Client: The target is the bacterial FAD assembly factor SdhE: MKINKKQMLRKLFWDRNIDTGYMLSLLEGKPELIPGDKIDLYRRFLNSCDWYTLLNLFSVDILKDEILDEKVISRLFPKELREKYRYAKKILSE

The starting antibody Fv is: VH: EVQLVESGPALVKPTQTLTLTCSFSGFSLDTSDVGVSWIRQPPGKALEWLALITYIIGEDYITYSSSLKTRLTISKDTSKSQVVLTMTNMDPVDTATYYCARDPLYGSGFHFDLDLWGRGTLVTVSS VL: QPVLTQPPSASGTPGQRVTISCSGSSSDLFDDSVSWYQQVPGTAPKLLIYGDSRRASGVPDRFSGSKSATSASLAISGLQSEDEADYYCAAPDYVEDEPWVFGGGTKLTVL

Co-folded model of the target and the binder:
Amino acid sequence: MKINKKQMLRKLFWDRNIDTGYMLSLLEGKPELIPGDKIDLYRRFLNSCDWYTLLNLFSVDILKDEILDEKVISRLFPKELREKYRYAKKILSE
Amino acid sequence: EVQLVESGPALVKPTQTLTLTCSFSGFSLDTSDVGVSWIRQPPGKALEWLALITYIIGEDYITYSSSLKTRLTISKDTSKSQVVLTMTNMDPVDTATYYCARDPLYGSGFHFDLDLWGRGTLVTVSS
Amino acid sequence: QPVLTQPPSASGTPGQRVTISCSGSSSDLFDDSVSWYQQVPGTAPKLLIYGDSRRASGVPDRFSGSKSATSASLAISGLQSEDEADYYCAAPDYVEDEPWVFGGGTKLTVL
Repeated sequence: MKINKKQMLRKLFWDRNIDTGYMLSLLEGKPELIPGDKIDLYRRFLNSCDWYTLLNLFSVDILKDEILDEKVISRLFPKELREKYRYAKKILSE
Repeated sequence: EVQLVESGPALVKPTQTLTLTCSFSGFSLDTSDVGVSWIRQPPGKALEWLALITYIIGEDYITYSSSLKTRLTISKDTSKSQVVLTMTNMDPVDTATYYCARDPLYGSGFHFDLDLWGRGTLVTVSS
Repeated sequence: QPVLTQPPSASGTPGQRVTISCSGSSSDLFDDSVSWYQQVPGTAPKLLIYGDSRRASGVPDRFSGSKSATSASLAISGLQSEDEADYYCAAPDYVEDEPWVFGGGTKLTVL
């Protein structure tokens, strides 16, 4: 099943009115309006999407190198979740 | 409509165990990326966070205030839409209004926030 | 515990702009987002600002937030009598694995 990034962004931000066009632009590499917005967006994906969904949305290289970066993982709560994703990155790197 | 209501005893004697219940509606702790935090406020003093229970991608995660963690237990009963906080060995310094609040800690991805609070319940610890 | 320091009080007259500061005992406290809560006496706190500068639903645009590396600021322009309340900043502490550390609070009086 194909996963639409725009529909997923609406689901991820169920608690806020958000500009999905802006969020999509961040995923496409366009500049942030507020520093840290891209890291925060990646944190939201890691908090809300199961592993299968993440692998459907992102290439392994993007997931390994951009999303599962320490700048993102270190800002997850609780520490068990941080260790879980550190392990996932290790597995993707093998 | 999202609501949270705290309940529990108004008076507790020193050394007793406090049990507080947060009854909530309008969200779920077994199907969403949201949790419940407990926060207390001694009379005339600042807010102090106590504990969080949250549900993240099929698993429950629990975090306690580092200074109080040996005295605290948080749990949920999703069938009753309740979260329960237990605090052991109460002392007069623990006299405070106790709040539960909705904690979409990971809900937005941009920040940590307590976006909806109960009205609070005053617990007095006195001999 | 890391401490978020706020002035204990602030005051202004209707129509003025007032600011309330929040400074951290460690720069690590401000690596992530700061929130602001309003507490009217006798009531529960209410989320005012999240993500350093974003207003919660229903919060008037005269409330604004900003942050630097070591401090955060809440500004209230066009001060009104109903703004008289206690104001708390909050931030996560990833070292202690605590999602919320609160400041000491600032009592705002509207003259």

Consultant: All structures and binding outcomes here are computed, not measured.

Client: Numbering each chain sequentially, with binder residues marked HC or LC, what do LC R54N, Y94F, D97F and P99M do together?

Consultant: Predicted affinity is lower, and no reliable pose emerges. Originally, LC Arg54 and LC Asp97 form salt bridges with the target's Asp37 and Arg82, and LC Tyr94 hydrogen-bonds to Arg43. Removing those polar groups may hurt, but no single replacement can be blamed.

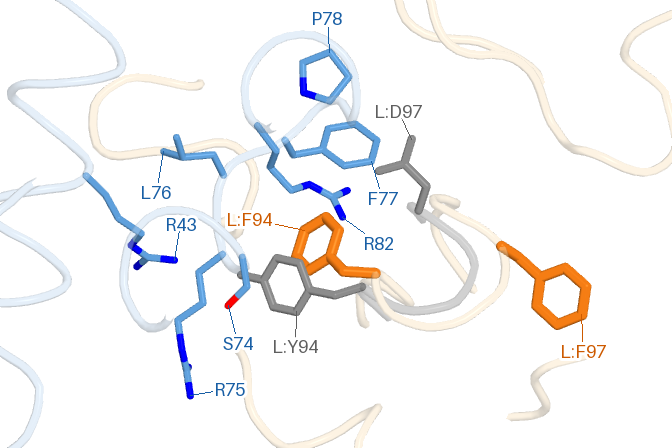
LC Y94F and D97F near Arg43, Phe77 and Arg82, with old side chains gray, new ones orange and target residues blue. Here and below, any dashes link polar atoms that lie close in one sampled model; only those that persist from model to model count as bonds in the text.

Client: What about HC H111R?

Consultant: Predicted affinity is higher, making this the reference. In CDR-H3, histidine had no stable contact, and arginine only grazes Arg43, while HC Arg102 leaves Trp14. These contacts don't explain the gain.

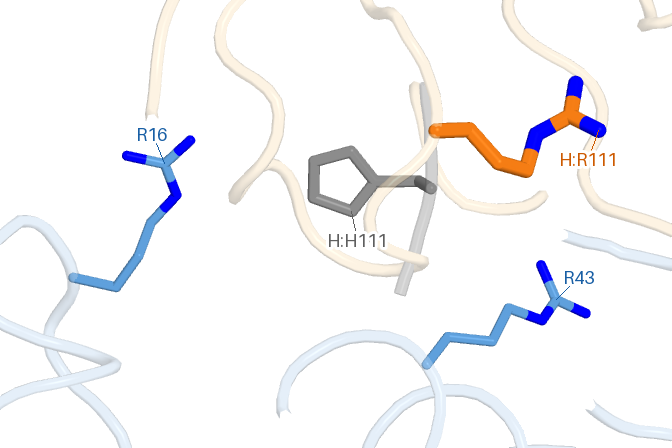
HC H111R with target Arg16 and Arg43.

Client: And HC T54R, in CDR-H2?

Consultant: It leaves predicted affinity about level, so the reference stays. Arginine reaches the Phe77 backbone, which threonine did not, but an added hydrogen bond need not repay the cost of immobilizing a long side chain.

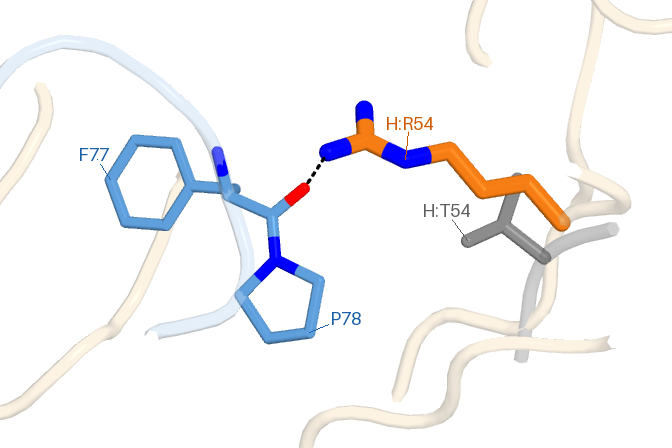
HC T54R with target Phe77 and Pro78.

Client: Suppose HC T54R comes with HC P104L, L105G and S108F?

Consultant: This variant has higher predicted affinity and becomes the reference. None of these positions had a steady contact. Now HC Arg54 bonds to the Phe77 backbone, HC Leu104 brushes Asp15 and Arg16, and HC Phe108 brushes Asp37 and Asp40. CDR-H1 also gains contacts with Trp14 and Asn47. Trading away proline and adding glycine may let CDR-H3 settle differently, though the credit belongs to the group.

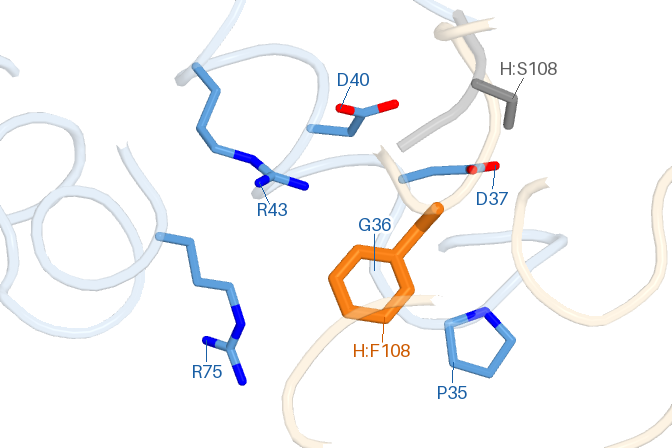
HC S108F near Asp37 and Asp40, with the old binder overlaid on the new pose.

Client: How do HC I57Y and Y61I fare?

Consultant: The pair gives lower predicted affinity. HC Ile57 lay against Asn47 through Asp50, whereas tyrosine keeps only Cys49 and Asp50. HC Tyr61 covered Pro78, Glu80 and Leu81, whereas isoleucine reaches just Pro78. The original shapes seem to fit this surface better.

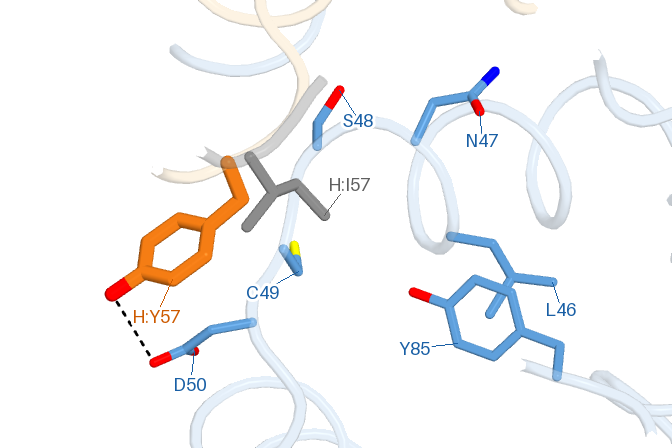
HC I57Y beside target Asn47, Ser48, Cys49 and Asp50.

Client: What happens with HC Y106F?

Consultant: Predicted affinity barely moves, and tyrosine stays. The ring still rests on Phe77, but the hydrogen bond to that residue's backbone goes. The hydroxyl apparently adds little in this pose.

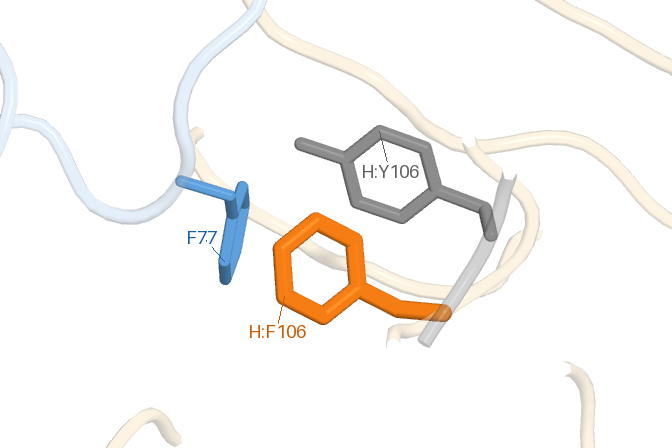
HC Y106F beside Phe77, with the old binder overlaid on the new pose.

Client: And LC D97Y, in CDR-L3?

Consultant: Predicted affinity is far lower. Aspartate paired with Arg82, hydrogen-bonded to the Lys79 backbone and lay against Phe77 and Pro78. Tyrosine merely leans on Lys79 and Arg82. This basic patch probably needs a compact, negatively charged partner.

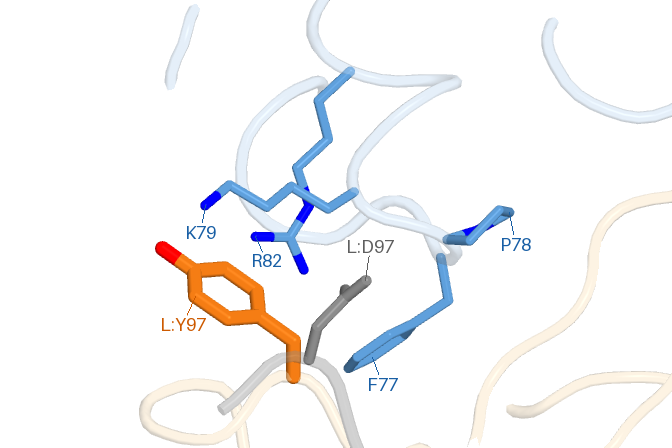
LC D97Y with target Phe77, Pro78, Lys79 and Arg82.

Client: What about HC F108S, F110H and F112Y with LC D32A?

Consultant: Predicted affinity is much the same, so none is kept. LC Ala32 gives up the aspartate's Arg43 salt bridge, and HC Tyr112 sits more loosely on Arg16. HC His110 keeps Met23 and adds Phe13 and a backbone hydrogen bond with Arg16, while HC Ser108 makes only glancing contacts. Gains and losses may cancel.

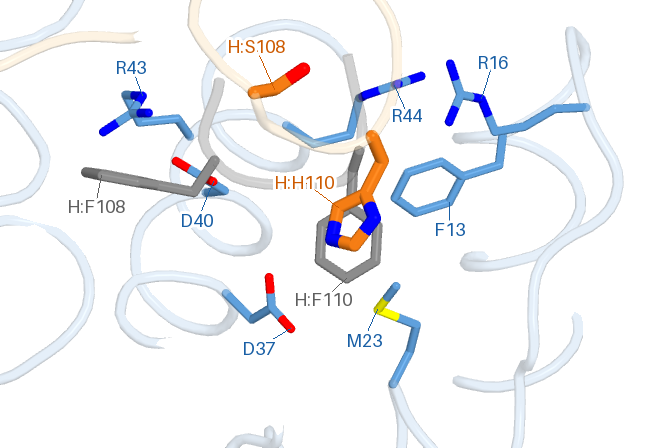
HC F110H and F108S near Phe13, Arg16, Met23 and Asp40.

Client: And LC D32N alone?

Consultant: Again, predicted affinity is essentially unchanged, and the reference stands. This CDR-L1 residue trades its Arg43 salt bridge and Arg75 contact for hydrogen bonds to Asp40 and the Pro35 backbone. That salt bridge looks dispensable.

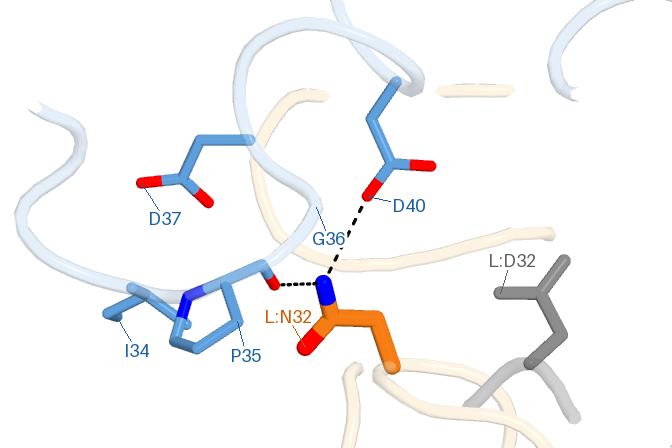
LC D32N near Pro35 and Asp40, with the old binder overlaid on the new pose.

Client: What comes of HC D103T with LC S33Y?

Consultant: Higher predicted affinity makes this the new reference. LC Tyr33 lies against Asp40 and hydrogen-bonds to it, where serine had no lasting contact. HC position 103 has none before or after, yet nearby HC Gly105 and HC Tyr106 gain backbone hydrogen bonds with Arg16 and Arg44, respectively. Tyrosine's reach, a resettled loop, or both could be responsible.

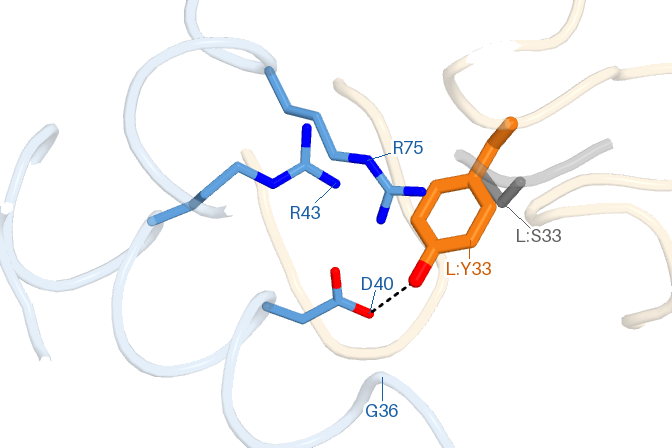
LC S33Y with target Gly36, Asp40, Arg43 and Arg75.

Client: What does HC E59K do?

Consultant: Predicted affinity is higher, and the lysine is carried forward. In the reference, this CDR-H2 glutamate had no steady partner; lysine forms a salt bridge with Glu80. Presenting a positive charge to that acidic residue plausibly explains the gain.

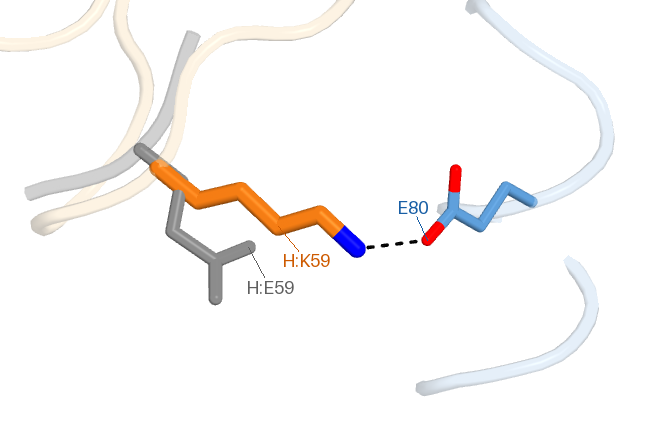
HC E59K with target Glu80.

Client: And HC Y106W?

Consultant: That variant has far lower predicted affinity. By now tyrosine nestles among Arg43, Asn47 and Leu76 and hydrogen-bonds to the Arg75 and Phe77 backbones. Tryptophan still packs there and bonds to Asn47, but loses those bonds, along with the loop's backbone links to Arg16. Since phenylalanine was tolerated earlier, bulk may matter more than the missing hydroxyl, although the contacts have since shifted.

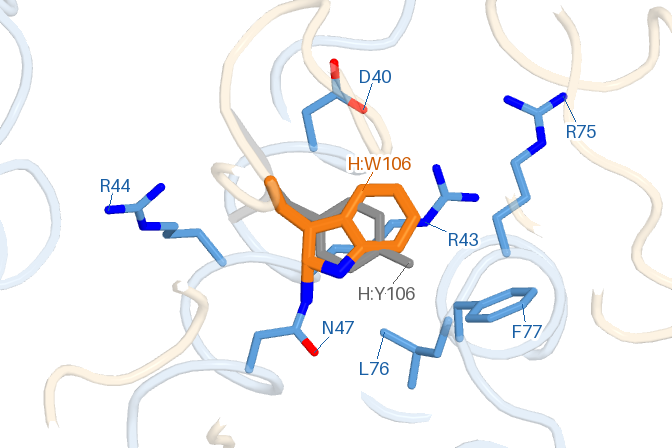
HC Y106W among target Arg43, Asn47, Arg75, Leu76 and Phe77.

Client: How about HC S32L and Y106D with LC Y94V and P99I?

Consultant: Predicted affinity is far lower, with no dependable pose to inspect. The variant removes the rings of HC Tyr106, LC Tyr94 and LC Pro99, all of which met the Arg75–Phe77 stretch, and enlarges a serine that skimmed Trp14, Asn47 and Ser48. Lost packing is a likely cause, but the effects cannot be separated.

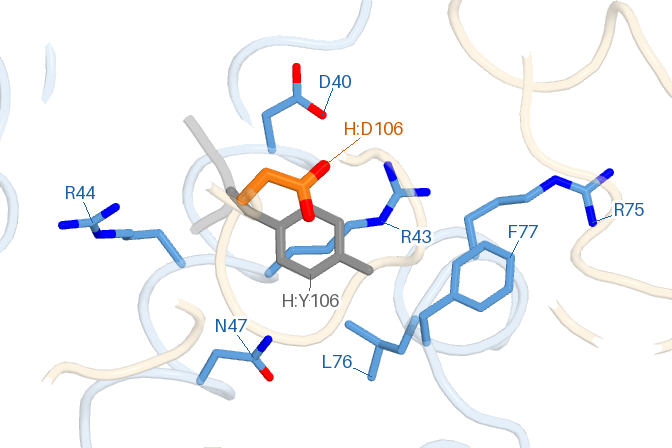
HC Y106D near Arg43, Asn47 and Leu76, with the variant overlaid on the earlier pose.

Client: What about HC I56N?

Consultant: The result is lower predicted affinity. Isoleucine packed against Asn47; asparagine hydrogen-bonds to its backbone instead. HC Asp33 gains a salt bridge with Arg44, but HC Tyr106 loses its link to Arg16. The new polar contacts apparently don't make up for what goes.

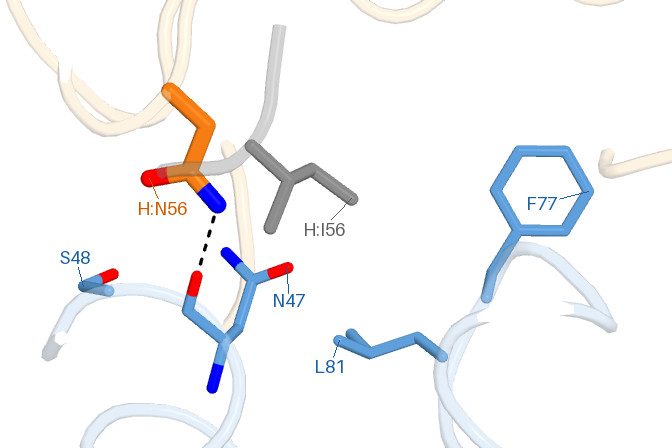
HC I56N with target Asn47, Ser48, Phe77 and Leu81.

Client: And HC F110D with LC R54Y?

Consultant: Together they give far lower predicted affinity. HC Phe110 rested on Arg16, while aspartate only grazes Asp40 and Arg43. LC Tyr54 loses the arginine's Asp37 salt bridge and most of its contact with Ile34. CDR-H3's backbone bonds with Arg16 also disappear. Either replacement could account for the drop.

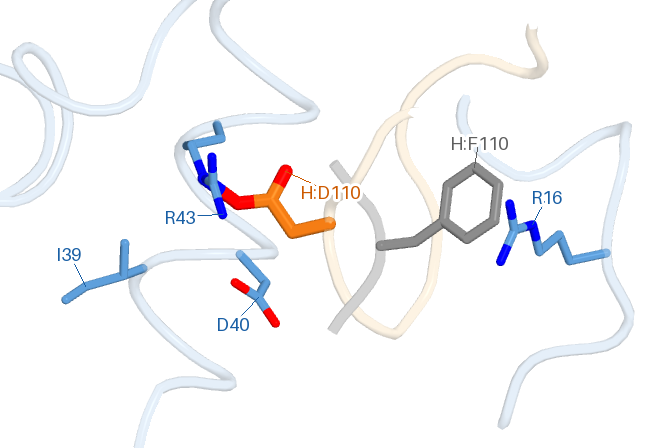
HC F110D with target Arg16, Ile39, Asp40 and Arg43.

Client: Which design is best overall?

Consultant: The one combining HC T54R, E59K, D103T, P104L, L105G, S108F and H111R with LC S33Y. Its predicted affinity is far higher than the starting design's, and its interface is modelled with confidence.

Its sequence is: VH: EVQLVESGPALVKPTQTLTLTCSFSGFSLDTSDVGVSWIRQPPGKALEWLALIRYIIGKDYITYSSSLKTRLTISKDTSKSQVVLTMTNMDPVDTATYYCARTLGYGFGFRFDLDLWGRGTLVTVSS VL: QPVLTQPPSASGTPGQRVTISCSGSSSDLFDDYVSWYQQVPGTAPKLLIYGDSRRASGVPDRFSGSKSATSASLAISGLQSEDEADYYCAAPDYVEDEPWVFGGGTKLTVL

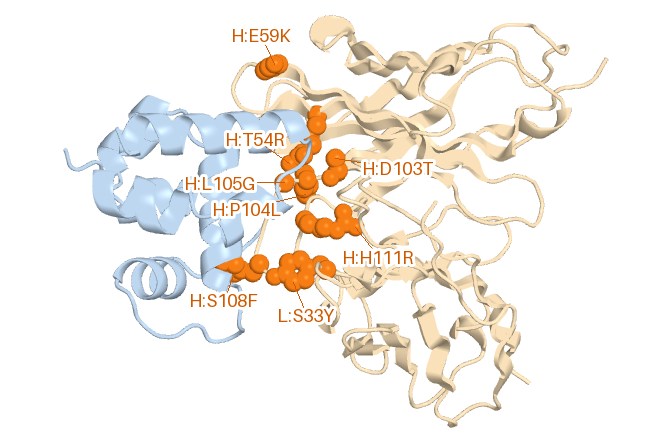
The final complex, with the target pale blue, the binder pale orange and changed side chains as orange spheres.

Client: So what does SdhE want from a binder?

Consultant: The predictions favor rings against the Arg75–Pro78 stretch, supplied by HC Tyr106, HC Tyr61 and LC Tyr94, and aliphatic packing around Asn47 from HC Ile56 and HC Ile57. They favor matched charges: LC Asp97 for Arg82, HC Lys59 for Glu80 and probably LC Arg54 for Asp37. In the final model, LC Tyr33 bonds to Asp40, the CDR-H3 backbone holds Arg16, and HC Phe108 sits against Ile18, Tyr22, Met23, Leu26 and Leu41, though its separate contribution is unproven.

They argue against an aromatic at LC 97, a larger ring at HC 106, a polar amide at HC 56, and stripping several interface rings or charges at once. An extra hydrogen bond alone does not guarantee higher predicted affinity.